# A nanobody against the helix and strand of an amino acid-binding protein

The surface covered by this nanobody consisted of a helix, the strand beside it and part of another helix on an amino acid-binding protein from an Alphaproteobacteria bacterium. The main helix ran from an acidic end through a nonpolar middle to an arginine, while the strand alternated lysines with hydrophobic residues. Every structure and outcome described here was computed, and none was measured.

Target sequence: MALKFVVGLFESKGIAEDAVNRLKYEGVPATNVFVLLMHETTAGVPAAITPELAALEVDPFVVGNVRETYAPFIHNGETAVFVRAHTEDEVDVAVATIRLYAPIKIKVVATGEGAPLSHDIL

Starting nanobody: ELQLVESGGGLVQAGGSLTVSCAASGFTISDYYMHWSRQAPGKERELVATISRTGDIVYADTVKGRFTISRDNAKNTLYLQMNSLKPEDTAMYYCARSDYDDDGEYYWGQGTQVTVSG

This is the structural model for those sequences.
Amino acid sequence: MALKFVVGLFESKGIAEDAVNRLKYEGVPATNVFVLLMHETTAGVPAAITPELAALEVDPFVVGNVRETYAPFIHNGETAVFVRAHTEDEVDVAVATIRLYAPIKIKVVATGEGAPLSHDIL
Amino acid sequence: ELQLVESGGGLVQAGGSLTVSCAASGFTISDYYMHWSRQAPGKERELVATISRTGDIVYADTVKGRFTISRDNAKNTLYLQMNSLKPEDTAMYYCARSDYDDDGEYYWGQGTQVTVSG
């Protein structure tokens, strides 16, 4: 299976942290869970790579795709949780767990063999 | 033709047990995430339990250890066994189907009422 990220968007960092704690309880390794405070982007220009993005072990094209898709929902404090998943079971546990916390959106994005949207980064 | 029909709700004493079921038609339940949610009067709908396509199960903290979700793929039917019931479990219980992300549609059943007295 290609490496996938399960991405949940939450209304606040507090809710996202609650979801992260539950993901760990359900057996998701902490090294596979990443949190990113989402900022509004200006129209048509992908967000620049920041130190937070460079430190994430998340494919920048995945982050860019998620930012573009989630832009209509980003106003103030919305926070994304990324779960790196190597198997279908890991995807399923992450999705089911994230749903407990009433995410604004859930998306599953493949890396490497997916068609990264390079324009989302440039 | 897609349908989710819940049944088995009723009145039960606190500390008692009840099983609700959800007969699905128009699709195969093992191809989707299947859920039980509940809504008490004046409250928001709350996700109670999920069984994933691969059989992974997640419960809300409020029901963990007391409720058991399961499915019978031969009967295309989802179950929720509820033990050690409390008055606060009183709600309309809904069966739902979803895909793994929000690009797919949620489909909801009509619900079955569970009332816990005592």
């Amino acid at each position: 299976m290609a490496l996938k990220f399960v991405v949940g968007l939450f209304e606040s960092k507090g809710i996202a942290e609650d979801a992260v704690n539950r993901l760990k309880y359900e057996g998701v390794p902490a090294t596979n869970v990443f949190v990113l405070l989402m900022h509004e982007t200006t129209a048509g220009v992908p967000a620049a790579i920041t130190p937070e993005l460079a430190a994430l072990e998340v494919d920048p094209f995945v982050v860019g795709n998620v930012r573009e898709t989630y832009a209509p929902f980003i106003h103030n404090g919305e926070t994304a949780v990324f779960v790196r998943a190597h198997t279908e079971d890991e995807v399923d546990v992450a999705v089911a767990t994230i749903r407990l916390y009433a995410p604004i959106k859930i998306k599953v994005v493949a890396t490497g063999e997916g068609a990264p949207l390079s324009h989302d980064i440039l | 033709e897609l349908q989710l029909v819940e049944s088995g709700g009723g009145l039960v004493q606190a500390g008692g047990s009840l099983t609700v079921s959800c007969a699905a038609s128009g699709f195969t339940i093992s191809d989707y995430y299947m859920h039980w949610s509940r809504q008490a009067p004046g409250k928001e709908r709350e996700l109670v339990a999920t069984i994933s396509r691969t059989g992974d199960i997640v419960y809300a903290d409020t029901v963990k250890g007391r409720f058991t979700i399961s499915r019978d793929n031969a009967k295309n039917t989802l179950y929720l066994q509820m033990n050690s019931l409390k008055p606060e479990d009183t709600a309309m219980y809904y069966c739902a189907r979803s895909d793994y992300d929000d690009d797919g549609e949620y489909y909801w059943g009509q619900g079955t009422q569970v009332t816990v007295s005592g």

Residues are numbered sequentially along each chain, without an antibody numbering scheme. In the starting model, the binder's CDR1 and CDR2 loops lay on the main helix, around target D92. CDR3 reached target R99 and the strand from K105 to V108, and the framework met target R22, Y25, E26, R99 and L100. Each variant was made from, and compared with, the parent sequence, meaning the best design up to that point.

## Between the helix and the strand

Mutation of Y to E at position 100, in CDR3, increased predicted affinity. Binder Y100 had rested against target V95 and V108. The glutamate kept only the V108 contact and sat near the like charge of target E88, while binder T54 gained a contact with E88. Losing packing and approaching another acid would normally be costly, so these contacts did not readily explain the gain. E100 entered the parent sequence.

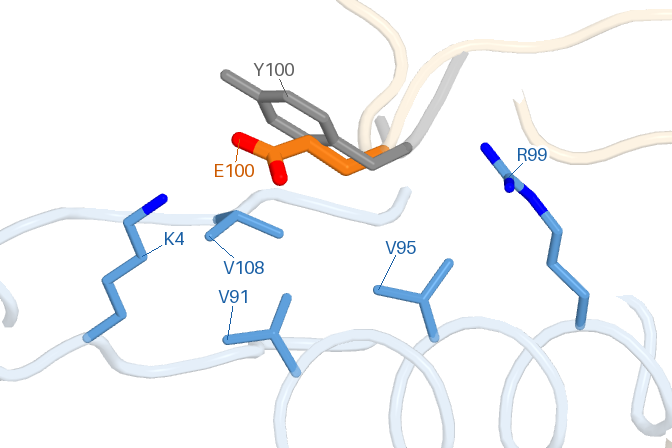
Y to E at binder position 100 beside target V95, R99 and V108, with the old side chain gray, the new one orange and target residues blue. Each close-up shows one of several predicted models, with close polar atoms joined by dashes; the text counts only contacts that most of the models share.

Changing E to K at position 100 decreased predicted affinity. The lysine still touched target V108 and formed a salt bridge with E88, but it also approached target K4. Repulsion from K4 may have outweighed the new ion pair. The parent sequence kept E100.

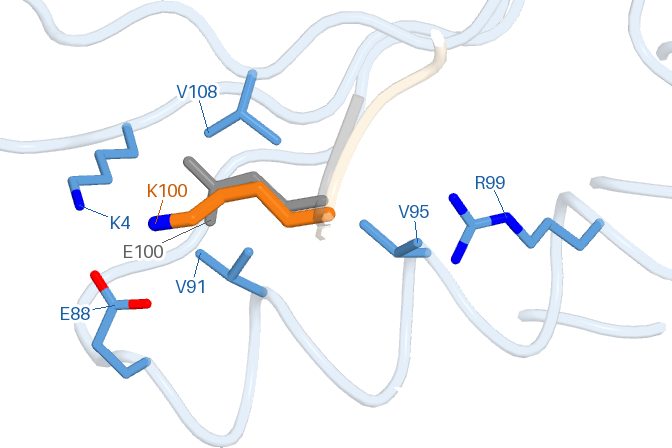
E to K at binder position 100, with target K4, E88 and V108.

## The acidic end of the helix

A variant combining Y to N at position 33 with T to S at position 54 showed a large decrease in predicted affinity and was set aside. Binder Y33 had covered target D92 and V95 and hydrogen-bonded to D92, while T54 had hydrogen-bonded to D89 and D92. The variant could not be placed reliably on the target. Loss of the aromatic ring was a plausible cause, although the two mutations could not be separated.

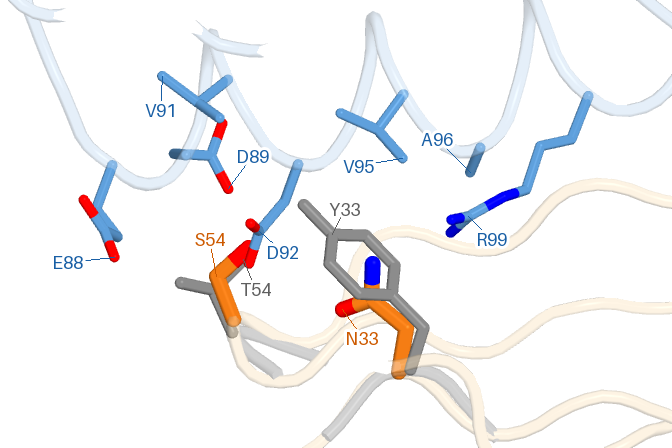
Y to N at position 33 and T to S at position 54, overlaid on the parent pose near target D89, D92 and V95.

With T to R at position 54, predicted affinity increased. This CDR2 arginine gave up the threonine's hydrogen bonds and lay against target E88 and D92. Elsewhere in the binder, D56 gained contact with D92, R53 lost its salt bridge to E88, and E100 was no longer close to E88. A positive side chain generally suits an acidic patch, but the benefit could also have come from these neighboring shifts. R54 was carried forward.

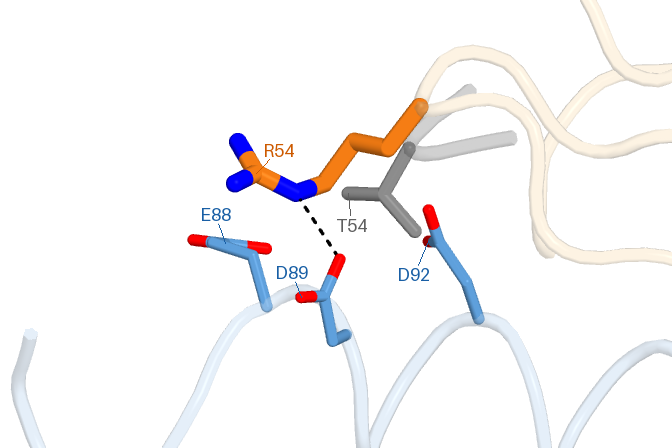
T to R at binder position 54, with target E88, D89 and D92.

## CDR3 along the strand

Mutation of D to W at position 102 decreased predicted affinity sharply. Binder D102 had contacted target K105 and I106, hydrogen-bonding to the I106 backbone through both its main chain and its side chain. Tryptophan preserved the main-chain bond but lay against target R99 instead, and binder D101 gained a bond to the V108 backbone. The small carboxylate probably secured the loop to the strand in a way the bulky ring could not. D102 was retained.

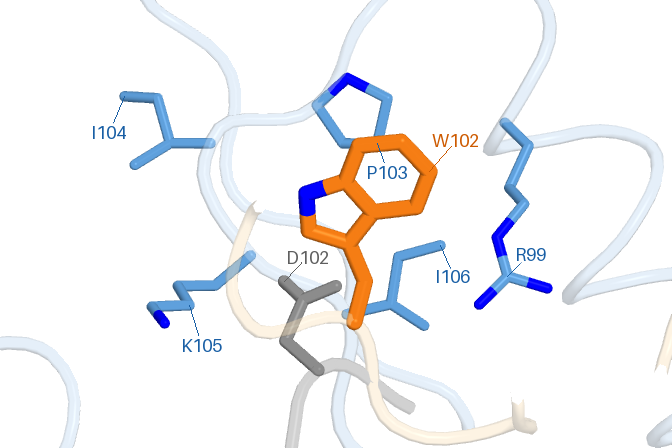
D to W at binder position 102, with target R99, K105 and I106.

Pairing D to S at position 99 with D to Y at position 103 produced a large decrease in predicted affinity. Binder D99 had bonded to target R99 through its backbone, and D103 had only grazed target K107. No dependable model of the complex emerged, leaving the share of each mutation unclear, and neither was kept.

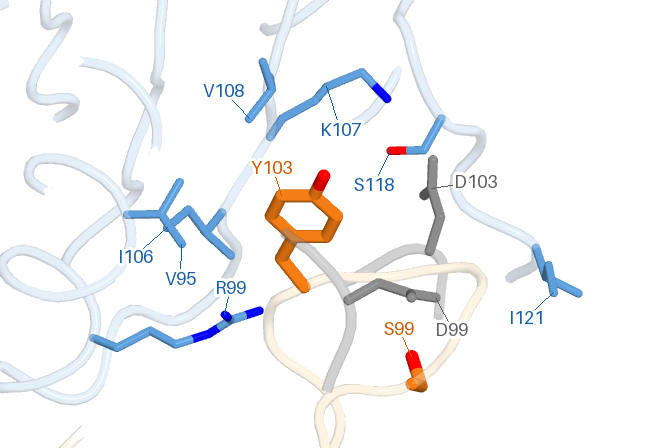
D to S at position 99 and D to Y at position 103, overlaid on the parent pose near target R99, K107 and I121.

Made alone, D to Y at position 103 also decreased predicted affinity greatly, so it was damaging even without the serine. The tyrosine found target I121 in place of the aspartate's marginal contact with K107. Because charges attract without close packing, the aspartate may have contributed more than that light contact suggested. The parent sequence was unchanged.

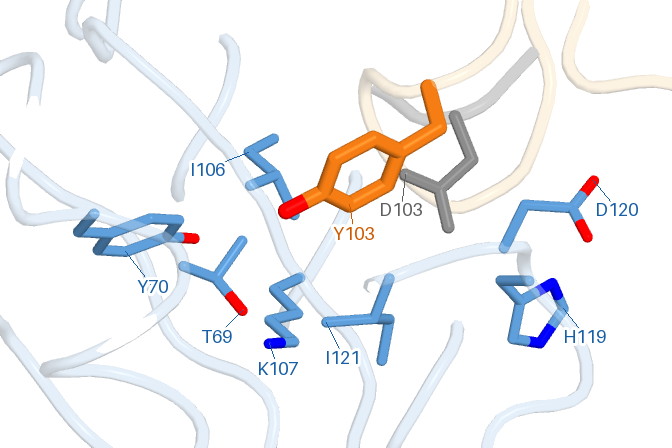
D to Y at binder position 103, with target K107, H119 and I121.

The variant with E to V at position 100 had much lower predicted affinity. Both side chains touched target V108, so the contacts offered no explanation. Glutamate had now outperformed aromatic, basic and aliphatic residues here, suggesting a preference for negative charge, and it stayed in place.

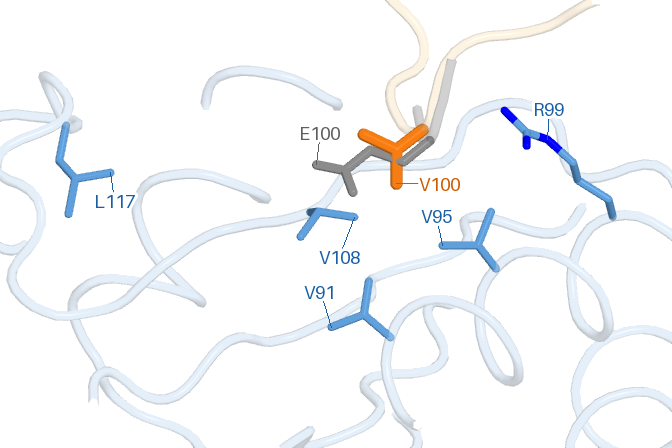
E to V at binder position 100, with target V91, V95 and V108.

On mutation of D to N at position 103, predicted affinity decreased. Asparagine, similar in size to aspartate but neutral, made no persistent contact with the target. Together with the tyrosine result, this pointed to a role for the negative charge near target K107. D103 was retained.

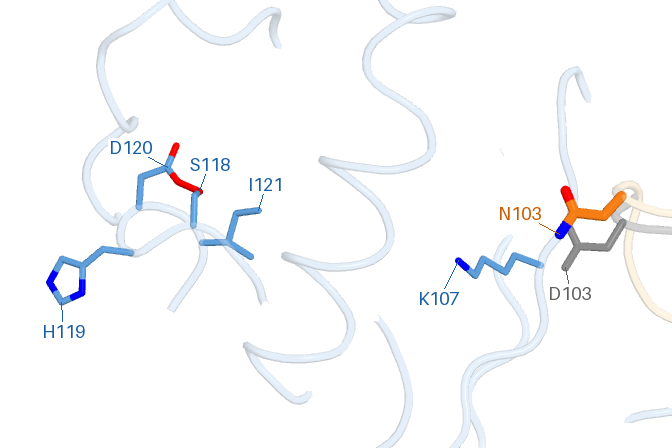
D to N at binder position 103, with target K107, S118 and I121.

Changing D to S at position 101 lowered predicted affinity. The aspartate had lain against target K107, whereas the serine hydrogen-bonded to the backbone of V108. Binder R54 and D56 also lost their packing against target D92, and E100 again came near target E88. The new bond apparently did not repay these shifts and the removal of an acid beside a lysine, so D101 remained.

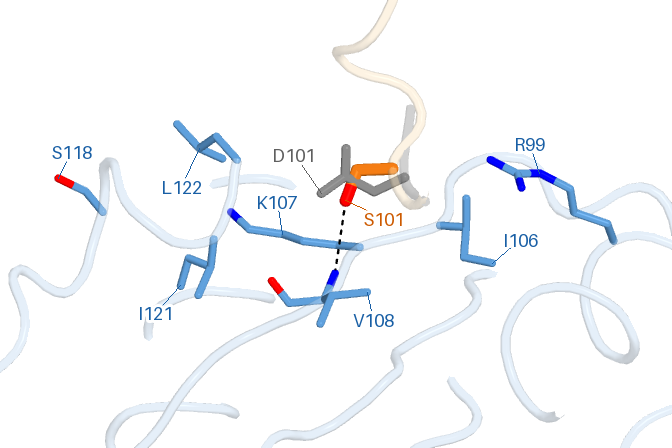
D to S at binder position 101, with target I106, K107 and V108.

## The helix face around target D92

Together, Y to K at position 33 and E to L at position 100 caused a large decrease in predicted affinity. The mutations removed the binder's ring over target D92 and V95 and its acid beside V108, and the resulting binding mode was uncertain. Either loss could have mattered, since earlier variants lacking one or the other had also fared poorly. Neither mutation was adopted.

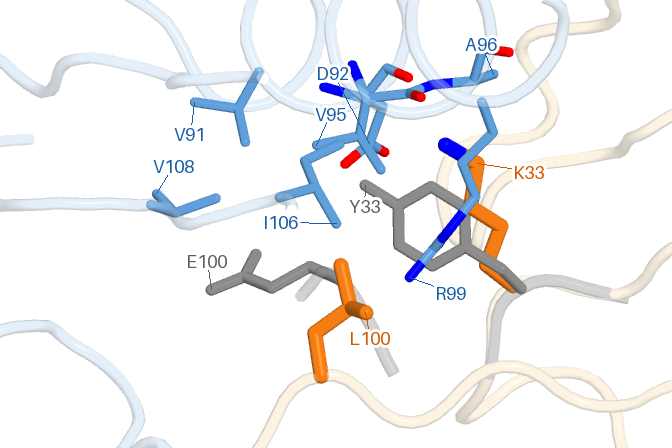
Y to K at position 33 and E to L at position 100, overlaid on the parent pose near target D92, V95 and V108.

Mutation of R to K at position 54 decreased predicted affinity steeply. The arginine had rested against target E88 and D92, but the lysine variant gave no trustworthy pose from which to read a cause. Positive charge alone was evidently insufficient at this position. The parent sequence kept R54.

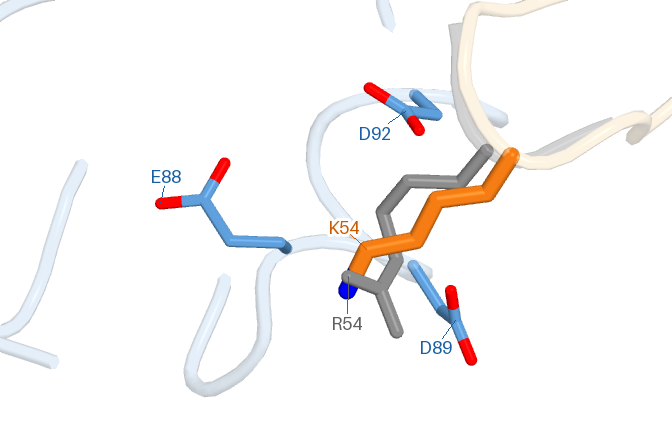
R to K at binder position 54, with target E88, D89 and D92.

Combining Y to F at position 33 with D to V at position 56 increased predicted affinity. Phenylalanine lost the hydrogen bond to target D92 but preserved the ring's packing against D92 and V95. Binder D56 had held a negative charge close to target D89 and D92, whereas valine contacted both, along with V93, without that repulsion. Binder E100 also moved back toward target E88. Relief of the charge conflict at position 56 was a reasonable explanation, though neither mutation was tested alone. Both entered the parent sequence.

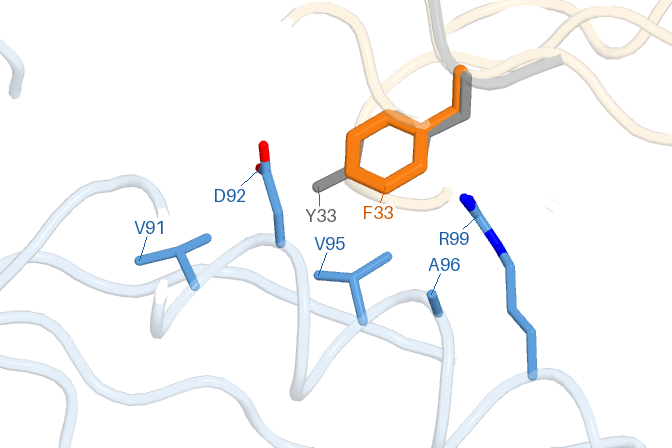
Y to F at binder position 33, with target D92, V95 and A96.

For the variant with S to R at position 52 and V to Y at position 56, predicted affinity decreased greatly. The small binder S52 had hydrogen-bonded to target D92, and V56 had fitted against D89, D92 and V93. Two much larger side chains may have crowded CDR2 away from the helix, but the modelled complex was too uncertain to confirm this or to implicate either one. S52 and V56 stayed.

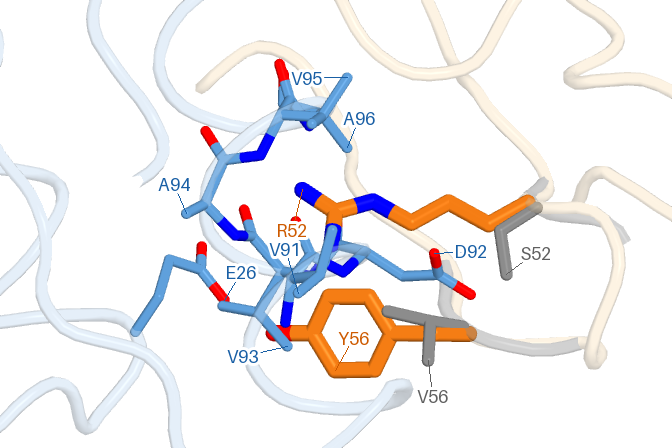
S to R at position 52 and V to Y at position 56, overlaid on the parent pose near target D92, V93 and A96.

## The two ends of the helix

Changing R to G at position 54 left predicted affinity about the same. In the current parent sequence, binder R54 touched target E88 and formed a salt bridge with D89, while glycine only brushed D92. Those arginine contacts therefore seemed to add little net benefit in this background, as is common for exposed ion pairs. With no gain from the change, R54 was kept.

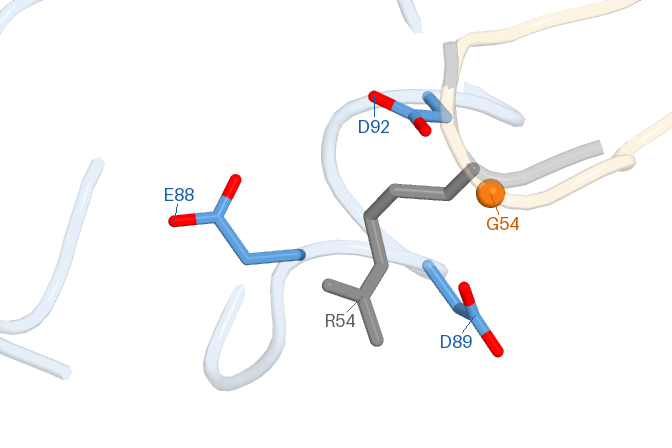
R to G at binder position 54, with target E88, D89 and D92.

Mutation of S to T at position 98, in CDR3, made no appreciable difference to predicted affinity. Threonine preserved the hydrogen bond to target R99 and added packing against it, while binder K64 lost its salt bridge to target E26. Either small hydroxyl side chain appeared adequate, and the parent sequence retained serine.

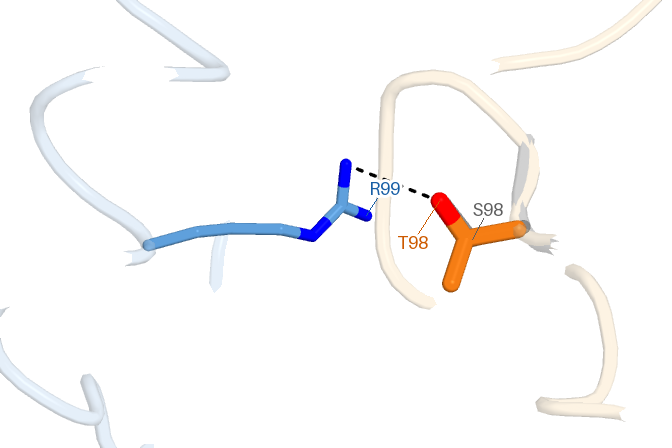
S to T at binder position 98, with target R99.

With R to N at position 54, predicted affinity was essentially unchanged. Asparagine replaced the contact with target E88 and the salt bridge to D89 with hydrogen bonds to D89 and D92. Like glycine, it suggested that this background needed no charge here, which left the earlier lysine result unexplained. R54 remained.

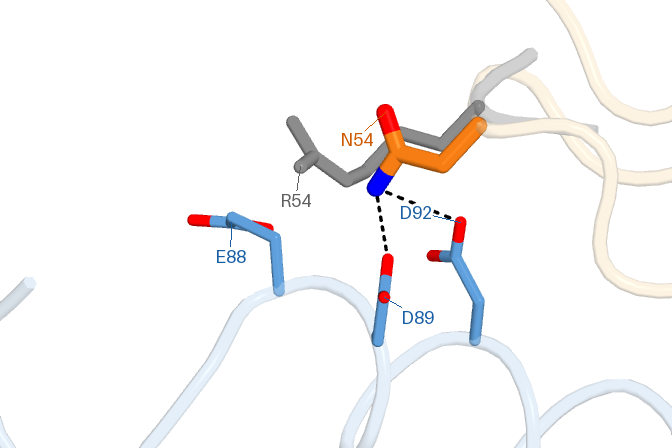
R to N at binder position 54, with target E88, D89 and D92.

## The interface as a whole

The best design carried Y to F at position 33, T to R at position 54, D to V at position 56 and Y to E at position 100. Its predicted affinity was far higher than that of the starting nanobody, and its interface was modelled with confidence.

Final nanobody: ELQLVESGGGLVQAGGSLTVSCAASGFTISDYFMHWSRQAPGKERELVATISRRGVIVYADTVKGRFTISRDNAKNTLYLQMNSLKPEDTAMYYCARSDEDDDGEYYWGQGTQVTVSG

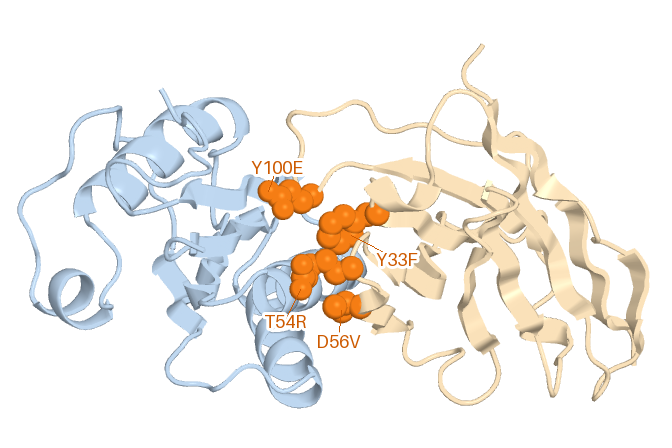
The final complex, with the target pale blue, the binder pale orange and side chains that differ from the start as orange spheres.

Along the main helix, the predictions favored an aromatic ring at binder position 33 over target D92 and V95, a small hydrogen-bonding residue at 52 and a compact, uncharged one at 56, although all three preferences rested on paired mutations. Position 54 accepted arginine, glycine or asparagine, and position 98 accepted serine or threonine against target R99. Binder L47, T50 and V58 covered the stretch from target A96 to L100, and binder Y59, D61 and K64 met the helix bearing R22, but these were never varied.

Along the strand, the predictions favored an acidic CDR3. Binder E100 lay beside target V108, D101 rested against K107, D102 bonded to the I106 backbone, and D103 formed a salt bridge with K107 in the final model. The changes to avoid, on these predictions, were removing any of those acids, placing lysine at 54, enlarging 52 and 56 together and, less certainly, giving up the ring at 33 or leaving an acid at 56.